# Nanobody edits against a Gemmatimonadota multi-ubiquitin domain protein

The target is a multi-ubiquitin domain-containing protein from a Gemmatimonadota bacterium.

Target sequence: MADLIFKVNGEEIYADHESLLAEEVLKLAKEKGAIPGNPEDYILQGDKGKYKGDDDRVNLEEDNLFIAIPNKPTPVA

Starting nanobody, numbered sequentially along the chain: QVQLQESGGGLVQAGGSLRLSCAVSGSLSSILRADWYRQAPGKQRELVASLTSDGSTDYADSVKGRFTITRDNAKNTVYLQMNSLKPEDTAVYYCHAFVLLSLDTRATGEYWGQGTQVTVSS

The two are predicted to dock like this:
Amino acid sequence: MADLIFKVNGEEIYADHESLLAEEVLKLAKEKGAIPGNPEDYILQGDKGKYKGDDDRVNLEEDNLFIAIPNKPTPVA
Amino acid sequence: QVQLQESGGGLVQAGGSLRLSCAVSGSLSSILRADWYRQAPGKQRELVASLTSDGSTDYADSVKGRFTITRDNAKNTVYLQMNSLKPEDTAVYYCHAFVLLSLDTRATGEYWGQGTQVTVSS
């Protein structure tokens, strides 16, 4: 079984299908430890542009290198 | 690999101004987001200002209209201009950056400065 490979913030992550919502990509990134915060607090940036979590779909065969950028301040303690 | 160094803190009278600088050095591709935090003794560290690479800014309500975050891309330096300073602005101010380390891998890093003391006397 061949999984699709993509990266978020330098961490290698596997998916079993090519079409995901950006929030699903961010959830996988959190599970892998690529982001420490809640997926909803990030914007996903790939080569094709920026993806909003609950609106935009990612095609991993077209865009597989991502940066998850914090989009609001992280409260401390 | 990446270092943040703050400067520009000190003692100032109420109503005065200071400009903090945060020099970002080391092996990085770009700064994705830069922030200033502050922490007064016995208090929680709080976000003061943030600036994303697209130019978007955000400020704590307590500093809106008085503080301005900017950056100089040529110098890889982030600034906090603090005007109309009040005694309640007294704190250690910390620079924080979220950076892109490598375009090829999309590796990122998160870094803090050591802090600079700002003291505002009445």

All structures and binding effects here come from computation rather than measurement.

## 1. A107->Y

With A107->Y in CDR3, predicted binding stays about level with the starting design. Tyrosine offers far more surface than alanine, but neither design can be placed reliably on the target, so there are no contacts to compare. The starting design remains the parent, the design that receives the next edit.

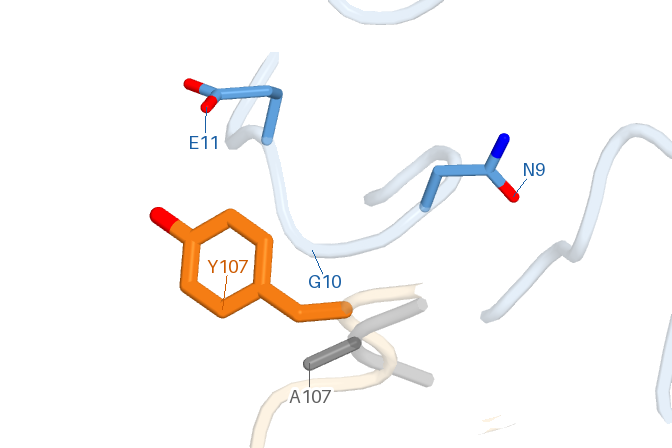
A107->Y near target N9, G10 and E11, with the old side chain in gray, the new one in orange and target residues in blue. In every panel, a dashed line is a polar contact in that particular model; the text follows the consensus of the predictions, so the two can differ.

## 2. L32->I + R106->Y

Introduced into the binder, L32->I + R106->Y lowers the predicted affinity. The first edit moves a side-chain branch in CDR1, and the second trades a positive charge for an aromatic ring in CDR3. With no dependable model of either complex, the loss is unexplained, and both edits are dropped.

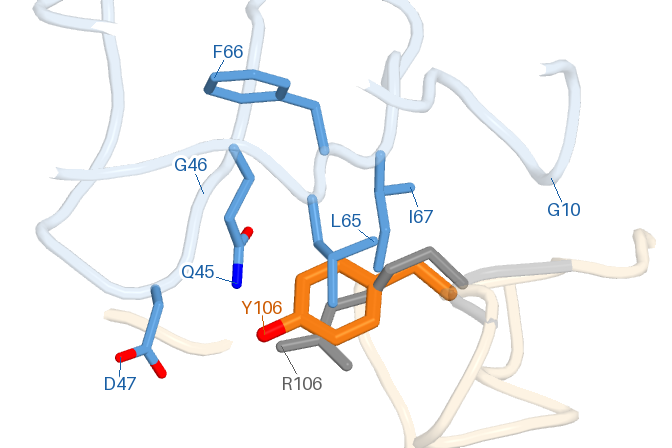
R106->Y with target residues including G10, D47, L65 and I67.

## 3. T105->K

The T105->K variant shows diminished target binding in the prediction. A short polar side chain in CDR3 becomes long and positively charged. The binding mode is still unresolved, so no contact accounts for the result, and T105 stays.

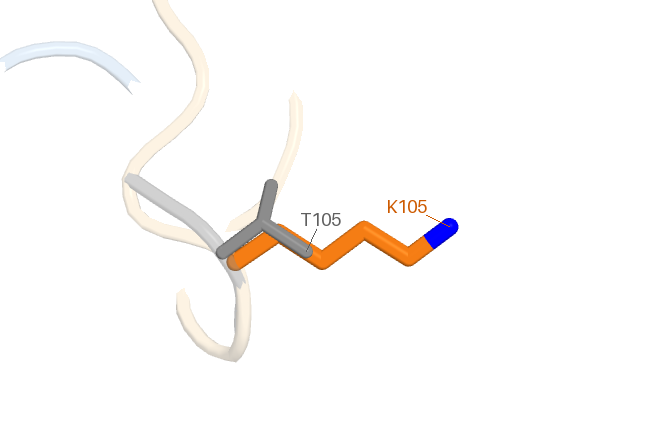
T105->K, with no target residue close enough to draw.

## 4. S53->Y

Against the parent, S53->Y is predicted to win on binding. The nanobody now takes a defined position on the target. Its new CDR2 tyrosine hydrogen-bonds to target Q45 and rests against target K50 and I69.

Serine also has a hydroxyl, but tyrosine carries it much farther out, on a ring that can cover nonpolar surface. That combination plausibly suits a patch where polar and hydrophobic strand residues meet. This variant becomes the parent.

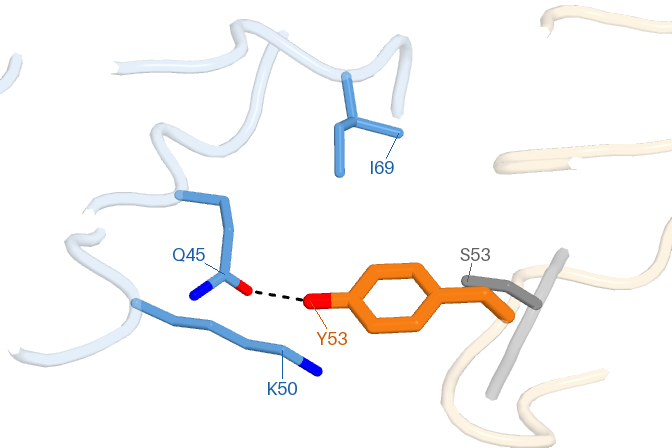
S53->Y with target Q45, K50 and I69.

## 5. L100->W

If we introduce L100->W, we can expect much looser binding. In the parent, this CDR3 leucine lies against I67 on a target strand, a pairing of aliphatic side chains. With tryptophan, the complex is no longer well defined, perhaps because the rigid indole is too large for the space. L100 is retained.

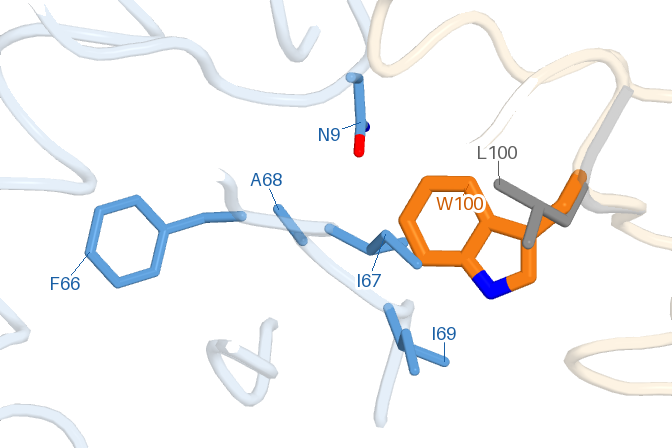
L100->W, with the variant laid onto the parent's pose, beside target N9 and F66 through I69.

## 6. F98->L + A107->V

Comparing F98->L + A107->V with the parent gives the parent a large advantage in predicted binding. Before these CDR3 edits, binder F98 sits against target P70, while binder A107 only grazes target N9 and G10. Afterwards, the nanobody has no reliable placement.

Aromatic rings often stack well on proline, so losing the ring is one possible cause, but its effect cannot be separated from that of the valine. Neither edit is kept.

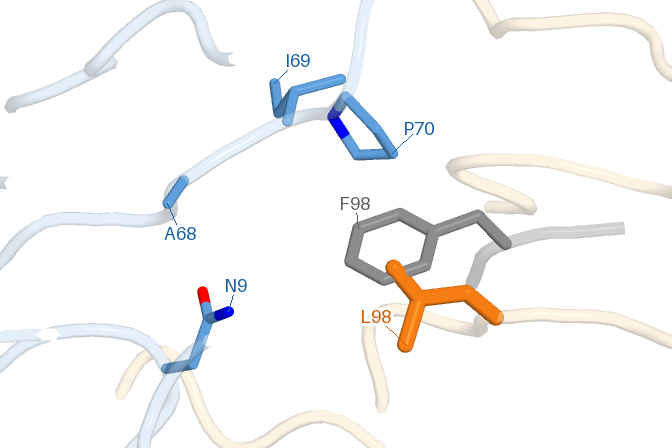
F98->L with target N9, A68, I69 and P70.

## 7. L28->I + A107->Y

With L28->I + A107->Y, predicted binding improves relative to the parent. Binder position 28, in CDR1, makes no lasting target contact with either side chain. In CDR3, the alanine's faint touch on target N9 and G10 becomes tyrosine packing against G10. Elsewhere, binder R33 gains contact with target K72, and binder D54 loses its salt bridge to target K50.

Glycine leaves its backbone accessible to a flat ring, which may explain the gain. However, A107->Y alone is about neutral in the starting design and is not isolated here, so the credit belongs to the pair. Both edits carry forward.

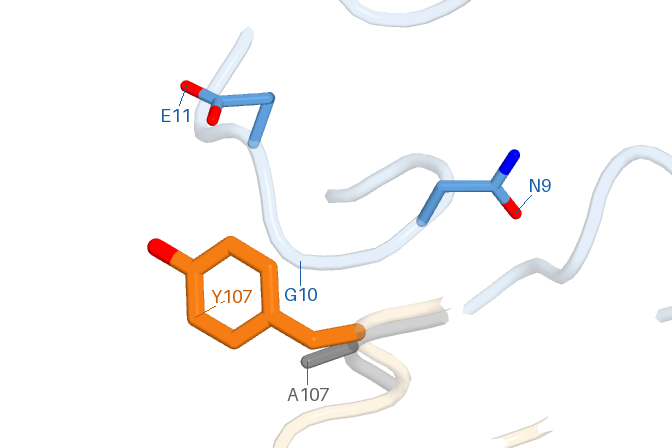
A107->Y with target N9, G10 and E11.

## 8. L100->F

Introduced into the binder, L100->F severely compromises the computed affinity. The leucine's contact with target I67 gives way to a complex with no settled geometry. Phenylalanine is hydrophobic and smaller than tryptophan, yet it is also poorly tolerated, suggesting that this spot needs leucine's shape as well as its nonpolar character. The parent is unchanged.

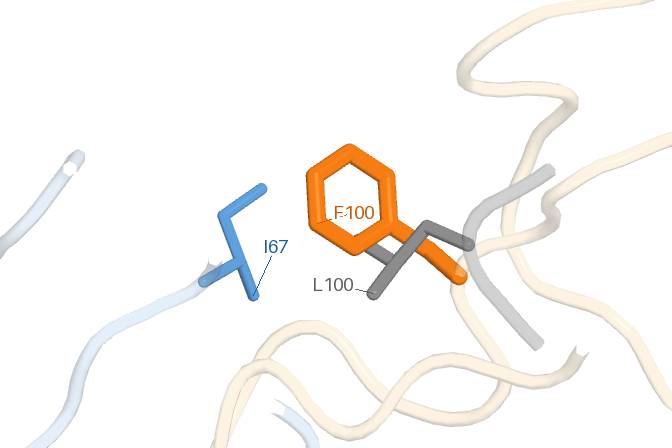
L100->F with target I67.

## 9. Y53->F

The Y53->F variant has weaker modelled binding than the parent. The ring still lies against target Q45 and I69, but removing the hydroxyl removes the hydrogen bond to Q45. The ring also picks up target K50, and binder D54 regains its salt bridge to that lysine.

These additions do not make up the difference, which suggests that the hydrogen bond is a real part of tyrosine's value here. Y53 stays.

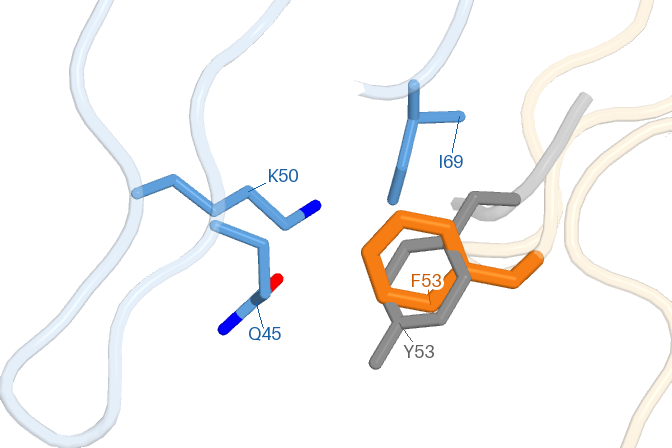
Y53->F with target Q45, K50 and I69.

## 10. R33->L + R106->T

Against the parent, R33->L + R106->T is predicted to lose on binding. In CDR1, leucine keeps the contact with target P70 and exchanges target K72 for P73. In CDR3, threonine preserves the main-chain hydrogen bond to target G10 and the contacts with target L65 and I67. It adds hydrogen bonds to the backbone of target N9 and G10 and packing with N9 and F66, but gives up arginine's salt bridge to target D47.

Elsewhere, binder S50 meets target P73, while binder H96 and E110 lose their hydrogen bonds to target T74. The lost polar interactions may outweigh the new contacts, though neither edit can be blamed alone. Both are dropped.

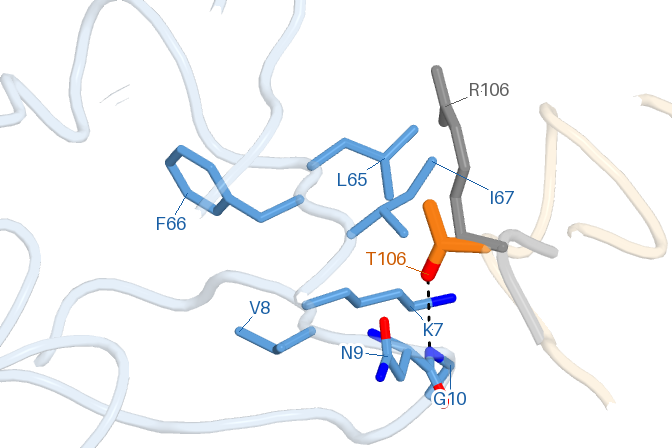
R106->T with target K7 through G10 and L65 through I67.

## 11. T108->N

If we introduce T108->N, the expected result is much looser binding. The parent's CDR3 threonine leans on N9 in a target loop, whereas the variant cannot be positioned with confidence. Asparagine is also polar, but it lacks threonine's methyl group and branching next to the backbone, so it may fit the site or support the loop less well. T108 is retained.

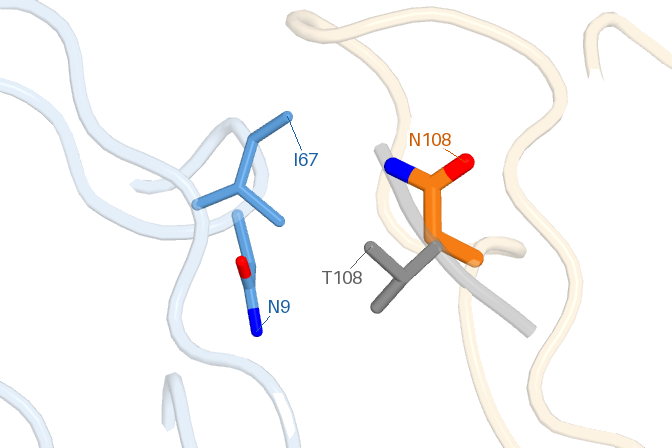
T108->N, with the variant laid onto the parent's pose, beside target N9 and I67.

## 12. L32->D

Between L32->D and the parent, predicted binding strongly favors the parent. This CDR1 leucine contacts target I69, and with aspartate no clear binding mode remains. A carboxylate beside isoleucine would shed water without gaining a charged partner, which is a likely reason for the loss. The edit is discarded.

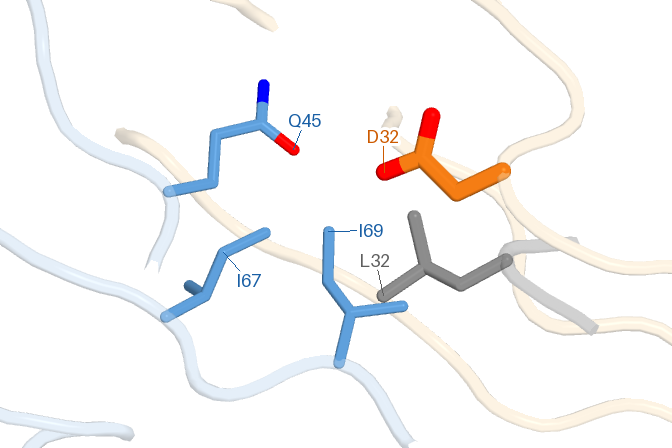
L32->D with target Q45, I67 and I69.

## 13. Y107->R + T108->V

With Y107->R + T108->V, predicted binding deteriorates sharply relative to the parent. Tyrosine's packing against target G10 shrinks to a glancing arginine contact with target N9 and G10. Valine, close to threonine in shape, still meets target N9. Binder H96 gains packing with target T74, but binder L32 and R33 lose target I69 and K72, respectively.

These CDR3 edits therefore seem to disturb CDR1's fit as well. Their separate shares are unknown, and neither is kept.

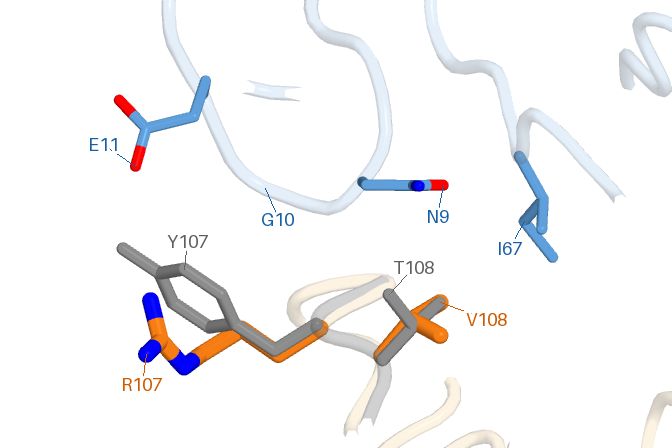
Y107->R + T108->V with target N9, G10, E11 and I67.

## 14. R33->S + E110->D

Introduced together, R33->S + E110->D greatly reduces the predicted affinity. In the parent, R33 of CDR1 lies along target P70 and K72, and E110 of CDR3 hydrogen-bonds to target T74. The variant has no trustworthy placement. Both side chains become shorter, so either or both may fail to reach this stretch of the target. The parent stands.

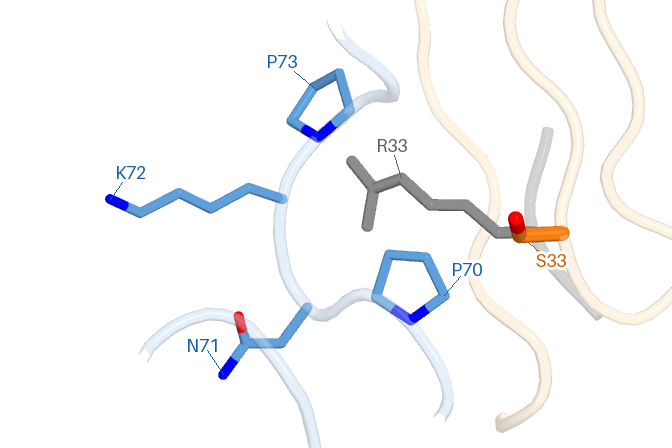
R33->S with target P70, N71, K72 and P73.

## 15. T52->N

The T52->N variant shows enhanced target binding in the prediction. Threonine at this CDR2 position has no persistent target contact, and asparagine only brushes target N71. Elsewhere, binder D35 gains packing with target P73, and binder F98 with target I69.

The direct contact seems too light to explain the gain, so the edit may instead help the surrounding interface settle. This variant becomes the parent.

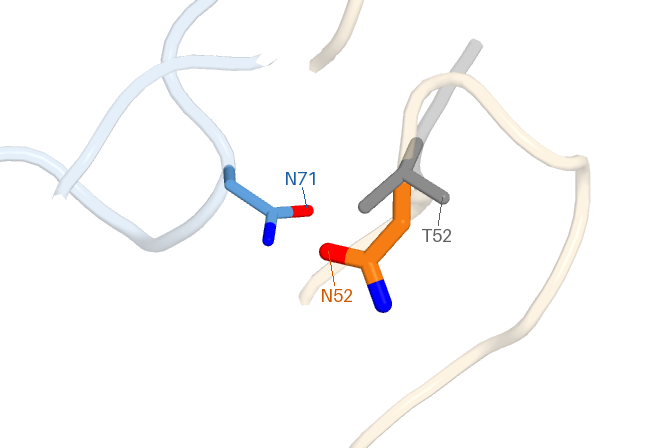
T52->N with target N71.

## 16. Y53->F + R106->S

Against the parent, Y53->F + R106->S is predicted to lose heavily on binding. Phenylalanine touches target Q45, K50 and I69 but cannot make tyrosine's hydrogen bond to Q45. Serine keeps the main-chain bond to target G10 and meets target N9 and L65, while losing the salt bridge to target D47 and the contact with target I67.

Y53->F is already unfavorable alone in variant 9. Removing the arginine may add to the cost, although the parents differ. Both edits are dropped.

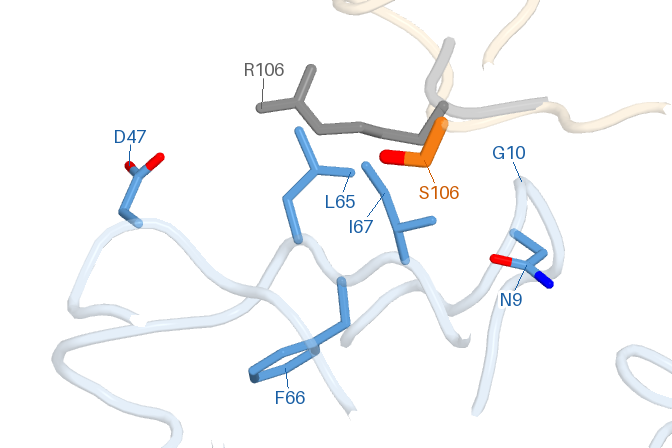
R106->S with target N9, G10, D47 and L65 through I67.

## 17. Y107->W

If we introduce Y107->W, we can expect roughly steady binding. Tryptophan keeps the contact with target G10 and extends to target E11. Either flat ring appears to suit this surface, with no clear benefit from the extra reach. The parent keeps Y107.

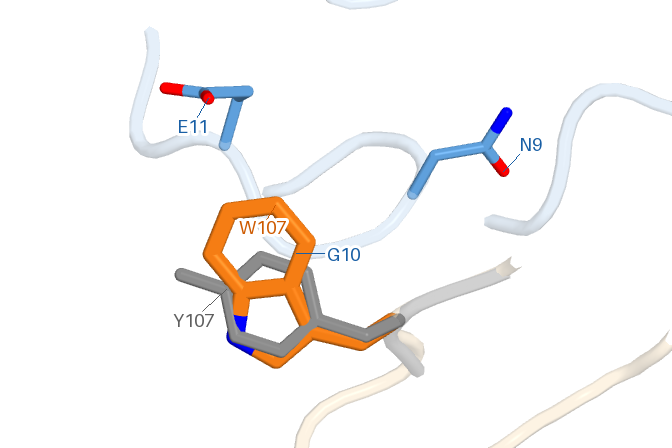
Y107->W with target N9, G10 and E11.

## 18. L100->W

Comparing L100->W with the current parent gives the parent a large advantage in computed binding. As in variant 5, replacing the leucine that meets target I67 leaves the complex poorly defined. The edits adopted since then apparently make no room for an indole, and L100 stays.

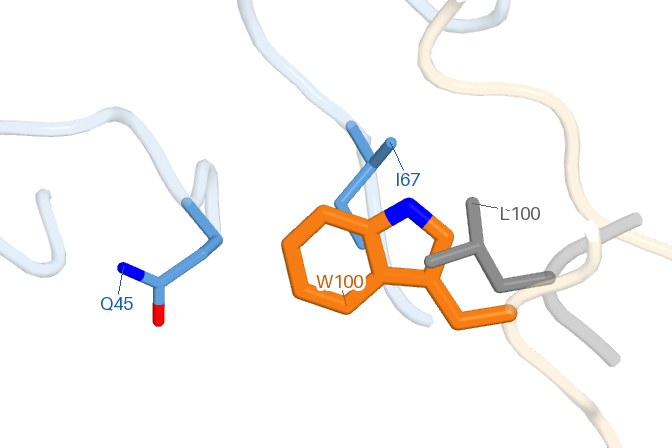
L100->W with target Q45 and I67.

## Final design

The best design carries L28->I + T52->N + S53->Y + A107->Y. Its predicted binding is far better than that of the starting nanobody, and its interface is modelled with moderate confidence.

Final sequence: QVQLQESGGGLVQAGGSLRLSCAVSGSISSILRADWYRQAPGKQRELVASLNYDGSTDYADSVKGRFTITRDNAKNTVYLQMNSLKPEDTAVYYCHAFVLLSLDTRYTGEYWGQGTQVTVSS

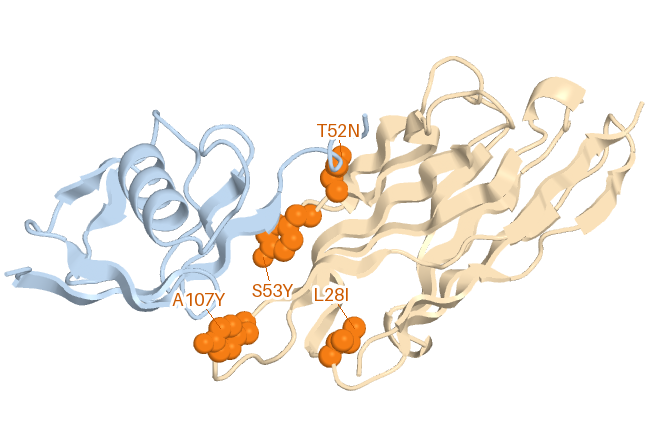
The whole final complex, with the target in pale blue, the binder in pale orange and side chains that differ from the start as orange spheres.

## What this target wants from a binder

The predictions favor hydrophobic cover for the target strand from I67 to P70. Binder L100 meets target I67, binder L32 meets target I69, and binder F98 spans target I69 and P70. Beside them, binder position 53 does best with tyrosine, whose ring covers target I69 while its hydroxyl bonds to target Q45. Asparagine is favored over threonine at binder position 52, probably indirectly.

At the target's N9 and G10 loop, the favored binder has tyrosine or tryptophan at 107 and threonine at 108. Binder R106 bonds through its main chain to target G10 and forms a salt bridge with target D47.

Along target P70 to V76, binder R33 hydrogen-bonds to the backbone of target P70, and binder H96 and E110 bond to target T74. Binder D35 and framework residues Y37, R45 and L47 also cover this stretch, though no variant tests them or H96. Support for keeping binder R33, F98, R106 and E110 comes only from contacts and paired edits.

The predictions argue against aromatic rings at binder position 100, aspartate at 32, asparagine at 108 and removal of the hydroxyl at 53. They also disfavor the variants that trade polar bonds to target Q45, D47 or T74 for other contacts.